Side-chain swaps in a minibinder against a Penicillium Mnd1 protein

The surface covered by the starting binder ran along the long helices of an Mnd1 HTH domain-containing protein from Penicillium, where leucines and aromatic rings lay among charged side chains. The binder, a 90-residue helical protein, met it mainly through its second and third helices. Every structure and binding effect described here was computed rather than measured.

Target: MLSKSAKEELILNHLHATGTCHTLKELERTLPGVASINSIQVKEYIQALVDDSKLRVEKIGSGNWYWSFRSDAQHERARCLDRVQTELEQARKSRAATEAALADETTRRHQETDHAGLDHERETLLGKKAELMADLQTELAGFKDQAQQWTDNLYVLETYLGKLAGGDREMIATVLRECYGEEYVEGEGLQDL

Starting binder: MARRRRRRREEDEAFLRAFRRLYRSPERLFEAAFELYVARLEKLRKEGLLTKEEMKEIIREFQRYIKKILKRFELFFKLALAARKLARRR

A model of the two together, with the target as the first chain:
């Protein structure tokens, strides 16, 4: 027998897998099989997830539409980043201790031979760094292209919205302001990348 | 009244099916890519090729574009629902 929180997790996993929006009626049909709950219980589970900010809801017409994207796990990514940063700080302290010991030993050794070896090693590492930075920049450019692609998708929808509104500029502006929120620039629309 | 309500529900379901086929959240891909980038940056830092400040700056820029992509997907979803709402008024 699964706990309430375990059933909530099954529901969230399902919604993350679909990656799209759902009406309550759709969820009442599908979630019983997903989380082993009664269809009558679905609204209660959905409300609990909304209250916990794990599920987004938007009212369209007379009905609510629900979704949860994996991006709502940004706190999990932030926690992962914090863990990695803690590991990096510990590794940095260990490297600093090693470097201090190396500096002491380097001072005691003959410097002419060590300087020539260090210069070669430095050039090799700089070359390796340049290659890796180029790879990272190529991947970053890909993300920039993706952001532009989604921006273009938004512009296509804005054009369609304009047709639906019959050129009613006030209606269009109201919809865009409501939808874009903090990304909305008054008089211009969607904020630049 | 019952016929109009059934027709609207059928139209909502068709819209939802079309949306599902065309647009899926990119978040899994970016989650994996982000973890890969952090691991690669940590490797460079362990080899002494990056300073802490360089690593923070690279991570910040990477996060900036990931946030923009995910936000734009969310905005597209919201705008699509709003457009559908307006289309139902016609």

All swaps were made in the binder. Each design was built on, and compared with, the current lead, initially the starting sequence.

1. A83D, in helix 3, was predicted to be strongly deleterious. The alanine had rested on target Y160; the aspartate lay against target L161 and L164 in a shifted pose. Placing a carboxylate among leucines probably cost water contacts without supplying a polar partner.

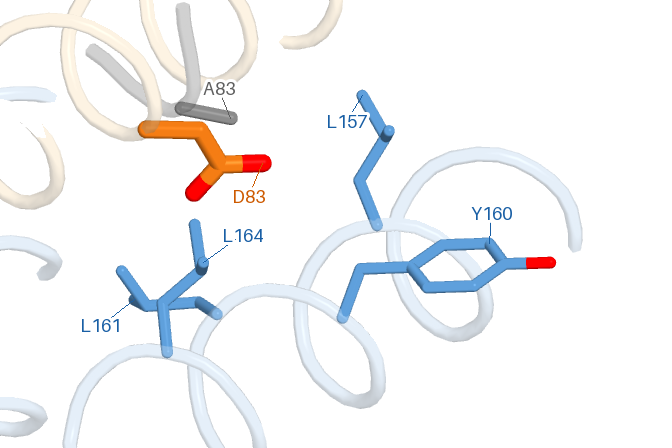
A83D near target Y160, L161 and L164, with the old side chain gray, the new one orange and target residues blue. Throughout, dashed lines are the polar contacts of just the one model drawn; the description keeps to bonds found in a majority of the models.

2. F76Y was predicted to be neutral. Like the phenylalanine, the tyrosine in helix 3 lay against target W150, N153 and L157, and it also reached L154 as the pose moved. The added hydroxyl brought no evident advantage.

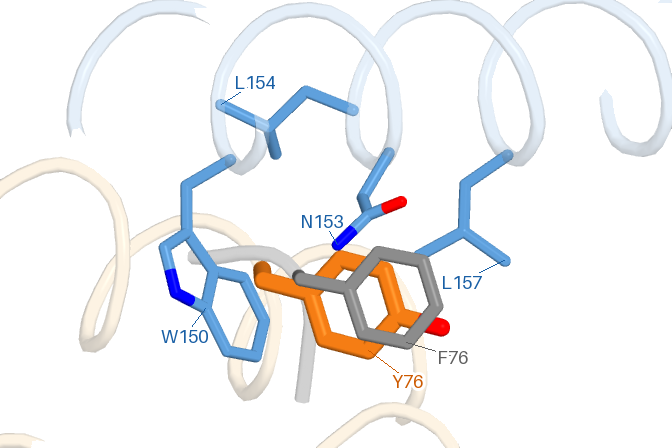
F76Y beside target W150, N153, L154 and L157.

3. With R40A, predicted binding was weaker. The helix 2 arginine had formed a salt bridge with target E139, whereas alanine only grazed target L132 and L136. The pose moved and binder E54 lost its bridge to target K129, so both ion pairs may have mattered.

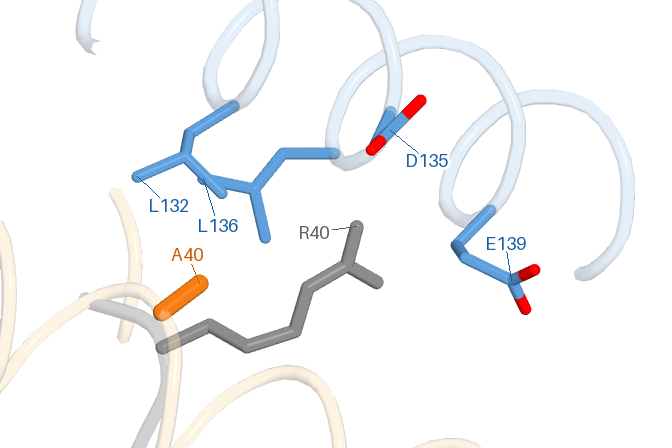
R40A near target L132, D135, L136 and E139.

4. Together, L50I, I69L and L79Y were predicted to be strongly deleterious. No reliable pose emerged. Binder L50 had been marginal, but I69 had contacted target F143, Q146 and A147, and L79 had nestled among target L157, L176, C179 and Y180. Either helix 3 site could have been disrupted.

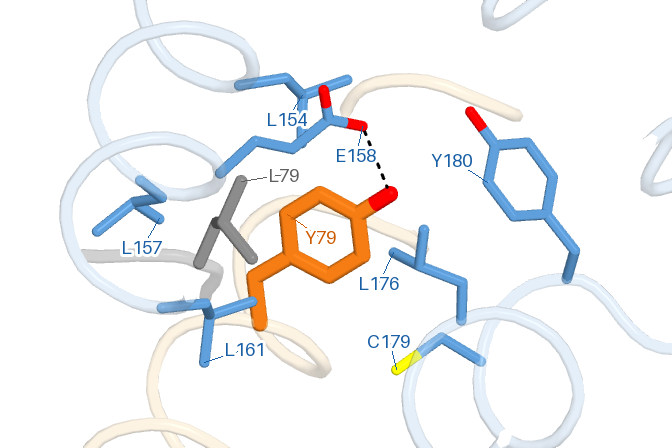
L79Y with target L157, L176, C179 and Y180.

5. Predicted binding was also much weaker with E31N, R64M and L79Y, again without a dependable pose. Binder E31 and R64 had only brushed the target. L79Y, shared with design 4, was therefore the likeliest cause, perhaps because tyrosine overfilled the leucine's site, although it was never tested alone.

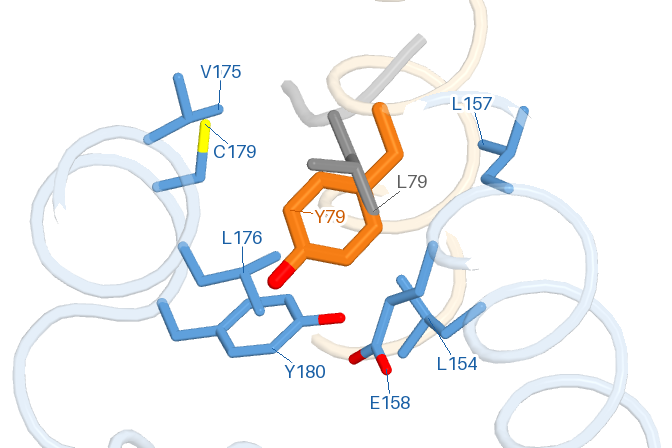
L79Y near target L157, L176 and Y180, with the variant laid onto the earlier design's pose.

6. E54D was predicted to be deleterious. Both acids paired with target K129 from helix 3, so the contacts did not explain the loss. The shorter aspartate may have bridged with poorer geometry.

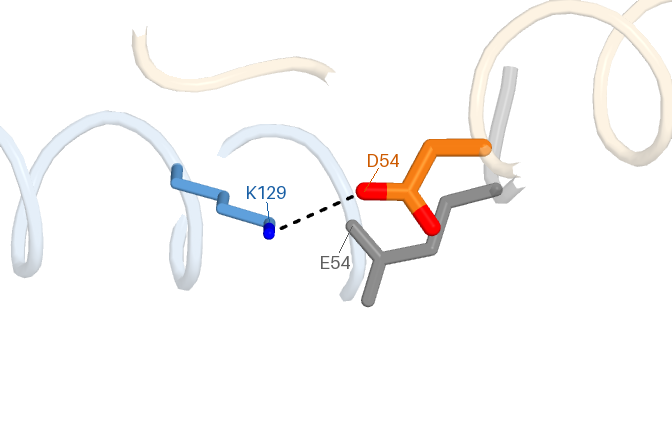
E54D beside target K129.

7. The combination of Y23I, M55I and R72Y gave much weaker predicted binding. Position 23 stayed without a stable contact, and position 55 remained on target L88. Tyrosine at 72 kept much of the arginine's packing and its hydrogen bond to the target Q191 backbone, but lost the hydrogen bond to target T151 and the salt bridge to E183, plausibly the main cost.

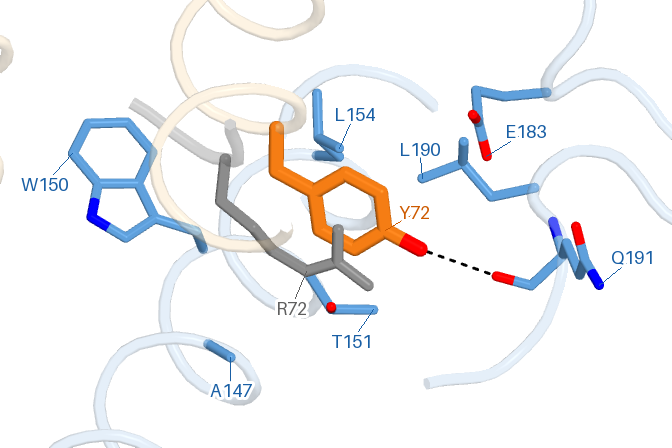
R72Y among target W150, T151, E183 and Q191.

8. F76N was predicted to be strongly beneficial, and this design became the current lead. Where the ring had only packed, asparagine hydrogen-bonded to target N153 and to the backbone of target W150 and L154. The pose shifted and helix 1 engaged, with binder F15 on target W65 and binder F19 and R20 at target C21. Since tyrosine had been neutral, the gain probably required a compact polar group, and the new pose may have contributed.

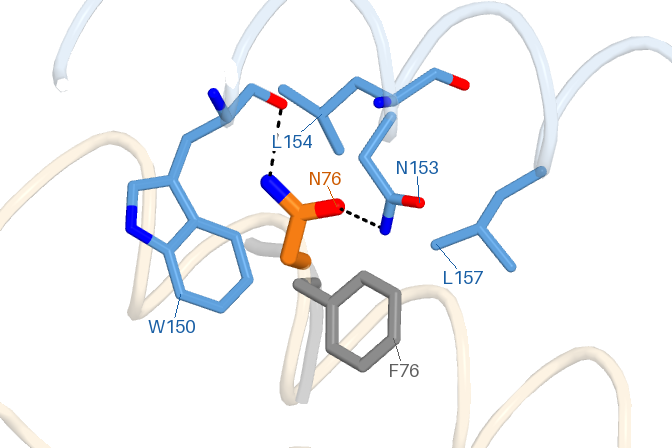
F76N beside target W150, N153, L154 and L157.

9. R9Y, L41F and K85I together made predicted binding much weaker. Position 9 had no lasting contact either way. Phenylalanine at 41 expanded a faint touch on target L136 to include L132 and M133, while isoleucine at 85 traded a salt bridge with target E58 for packing on target I60. Helix 1 lost contacts with target W65 and C21, which may have outweighed the added packing.

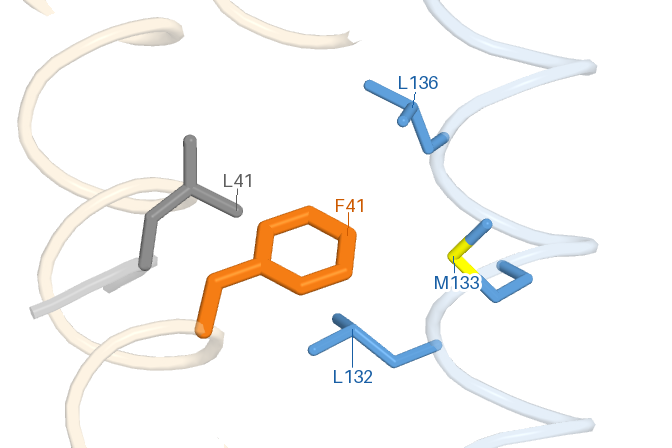
L41F against target L132, M133 and L136.

10. The design carrying F30P, R84K and A87L was predicted to bind more weakly. Lysine at 84 gained a salt bridge to target E58, and position 87 stayed on target L164. Proline at 30, however, largely gave up the ring's contact with target F143 and may have distorted helix 2. Binder F15 and L16 also left target W65.

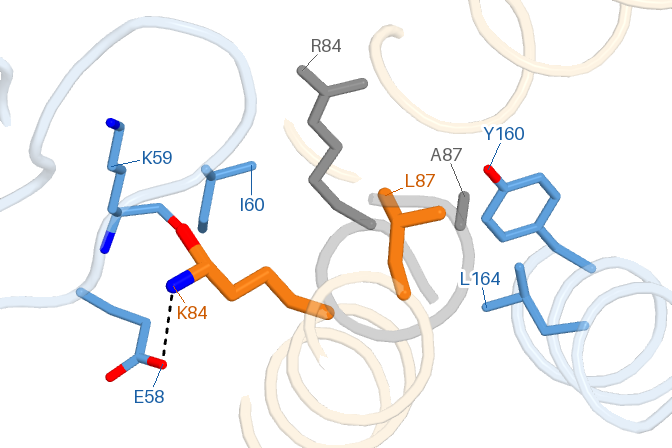
R84K and A87L near target E58, K59, Y160 and L164.

11. L22P, E31K and Y37W were jointly predicted to be deleterious. Tryptophan at 37 spread further along the target than tyrosine had, reaching L132 and D135 and hydrogen-bonding to E139. This apparently did not offset the other changes: lysine at 31 removed a salt bridge to target R70, and proline at 22 lost a light touch on target W150 and may have strained helix 1.

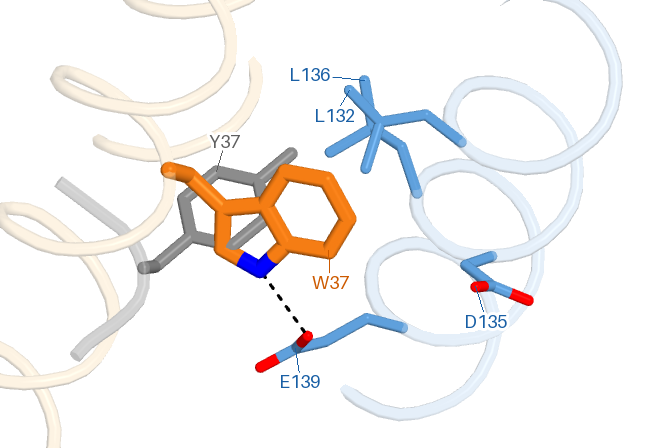
Y37W along target L132, D135, L136 and E139.

12. A32I left predicted binding essentially unchanged. Neither side chain at this helix 2 position held a contact with the target, and the loss of binder E27's bridge to target R70 had no evident cost. The current lead was retained.

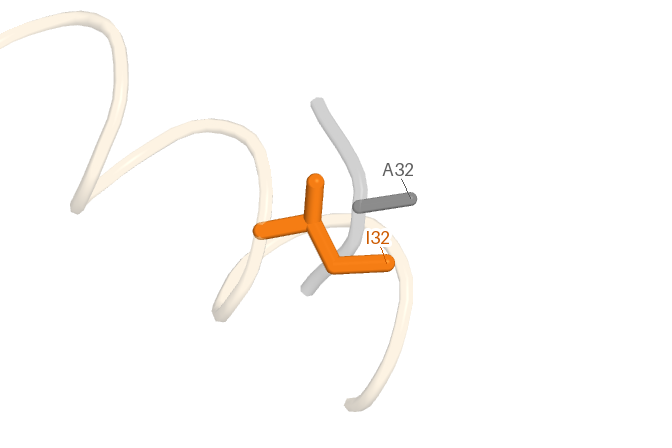
A32I, with no target residue close enough to be drawn.

13. Y37R, K71E and F77Y were predicted to be strongly deleterious as a set. Arginine at 37 paired with target E139 but approached target R83, and glutamate at 71 faced target E183, both potential repulsions. Binder F77 had contacted target T20, C21, W67 and F69; tyrosine kept only C21 in the shifted pose. Any of these changes could have contributed.

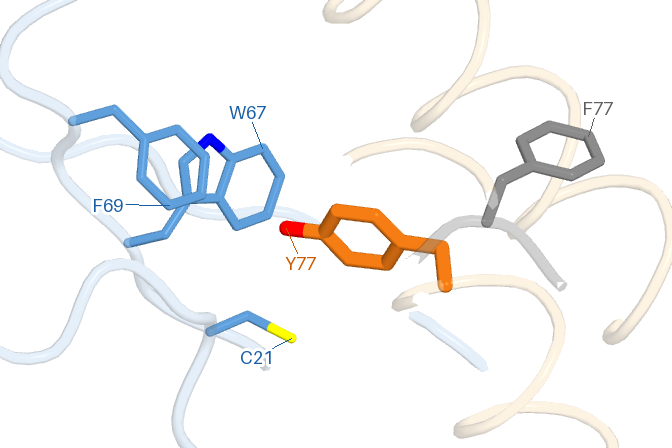
F77Y near target C21, W67 and F69, with the old binder laid onto the new pose.

14. With E27D, A80T and A83P, predicted binding fell sharply. Aspartate at 27 lost the bridge to target R70, though design 12 suggested that this was tolerable. Threonine at 80 only skimmed target L157, on which alanine had packed. Proline at 83 still met target Y160 but, lacking a backbone NH, may have disturbed helix 3.

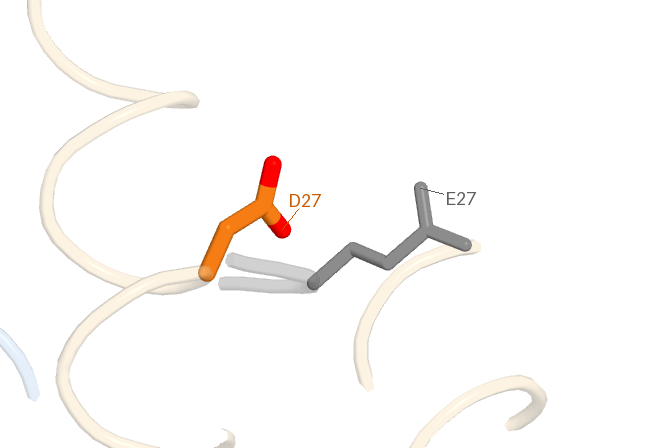
E27D, with the old binder laid onto the new pose and no target residue close enough to be drawn.

15. Combining E31S, Y37I and K52E weakened predicted binding. Serine at 31 lost the bridge to target R70, glutamate at 52 lost the lysine's contact with target R95, and isoleucine at 37 kept target L136 but not E139. As the pose moved, binder R20 also lost its polar links to target C21 and E26. The individual costs could not be separated.

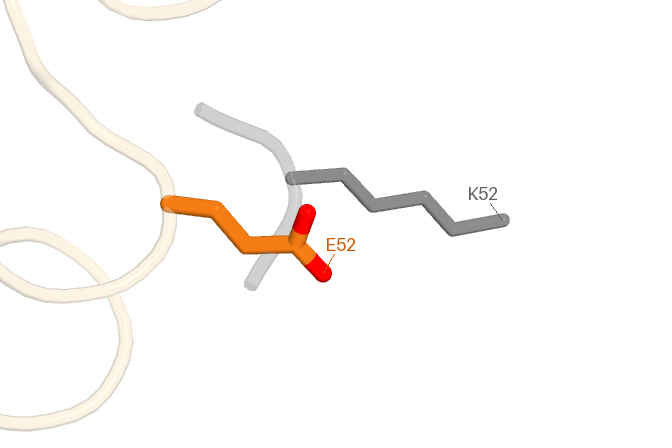
K52E, with the old binder laid onto the new pose and no target residue close enough to be drawn.

16. Y37V, I69V and R90Q together were predicted to be beneficial, making this design the current lead. Valine at 37 kept target L136 but not E139, and valine at 69 kept target Q146 and A147 but not F143. Glutamine at 90 preserved the arginine's hydrogen bond to the target L164 backbone. Elsewhere, binder L49 regained packing on target K129 and binder L70 met target S71. Smaller side chains may have let the helices settle, but the contacts did not identify a responsible swap.

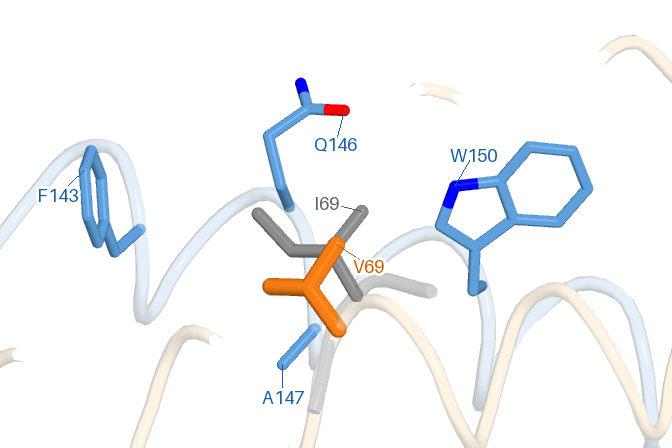
I69V near target F143, Q146, A147 and W150.

Design 16 was the best overall. It carried Y37V, I69V, F76N and R90Q, had a confidently modelled interface, and was predicted to bind much more strongly than the starting sequence.

Final binder: MARRRRRRREEDEAFLRAFRRLYRSPERLFEAAFELVVARLEKLRKEGLLTKEEMKEIIREFQRYIKKVLKRFELNFKLALAARKLARRQ

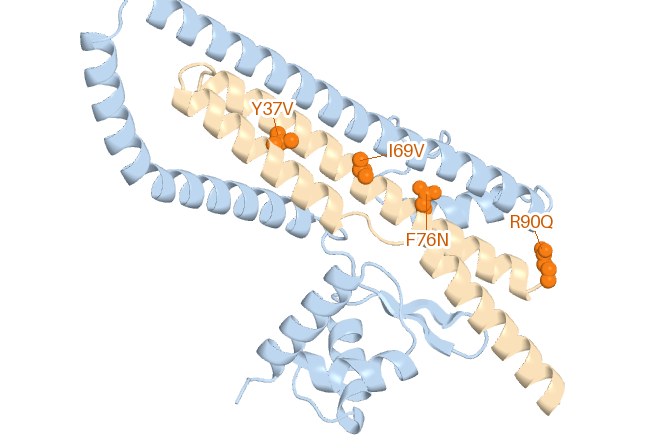
The final complex, with the target pale blue, the binder pale orange and side chains that differ from the start as orange spheres.

For this target, the predictions favored a largely nonpolar helical face with well-placed polar groups. The clearest preference was for asparagine over an aromatic ring at binder position 76, bonding to the target around W150, N153 and L154. Single swaps also supported arginine at 40 near target D135 and E139, alanine over aspartate at 83 near target Y160, and, in the starting pose, glutamate over aspartate at 54.

Combined swaps suggested, less firmly, keeping leucine at 79 in its hydrophobic site, arginine at 72 against target T151 and E183, and phenylalanines at 30 and 77 against target F143 and W67 respectively. Valine sufficed at 37 and 69, and the favored pose held helix 1 against target C21 and W65. The predictions argued against burying charge among leucines, facing like charges at 37 or 71, putting proline within helices, and adding bulk simply to gain contacts.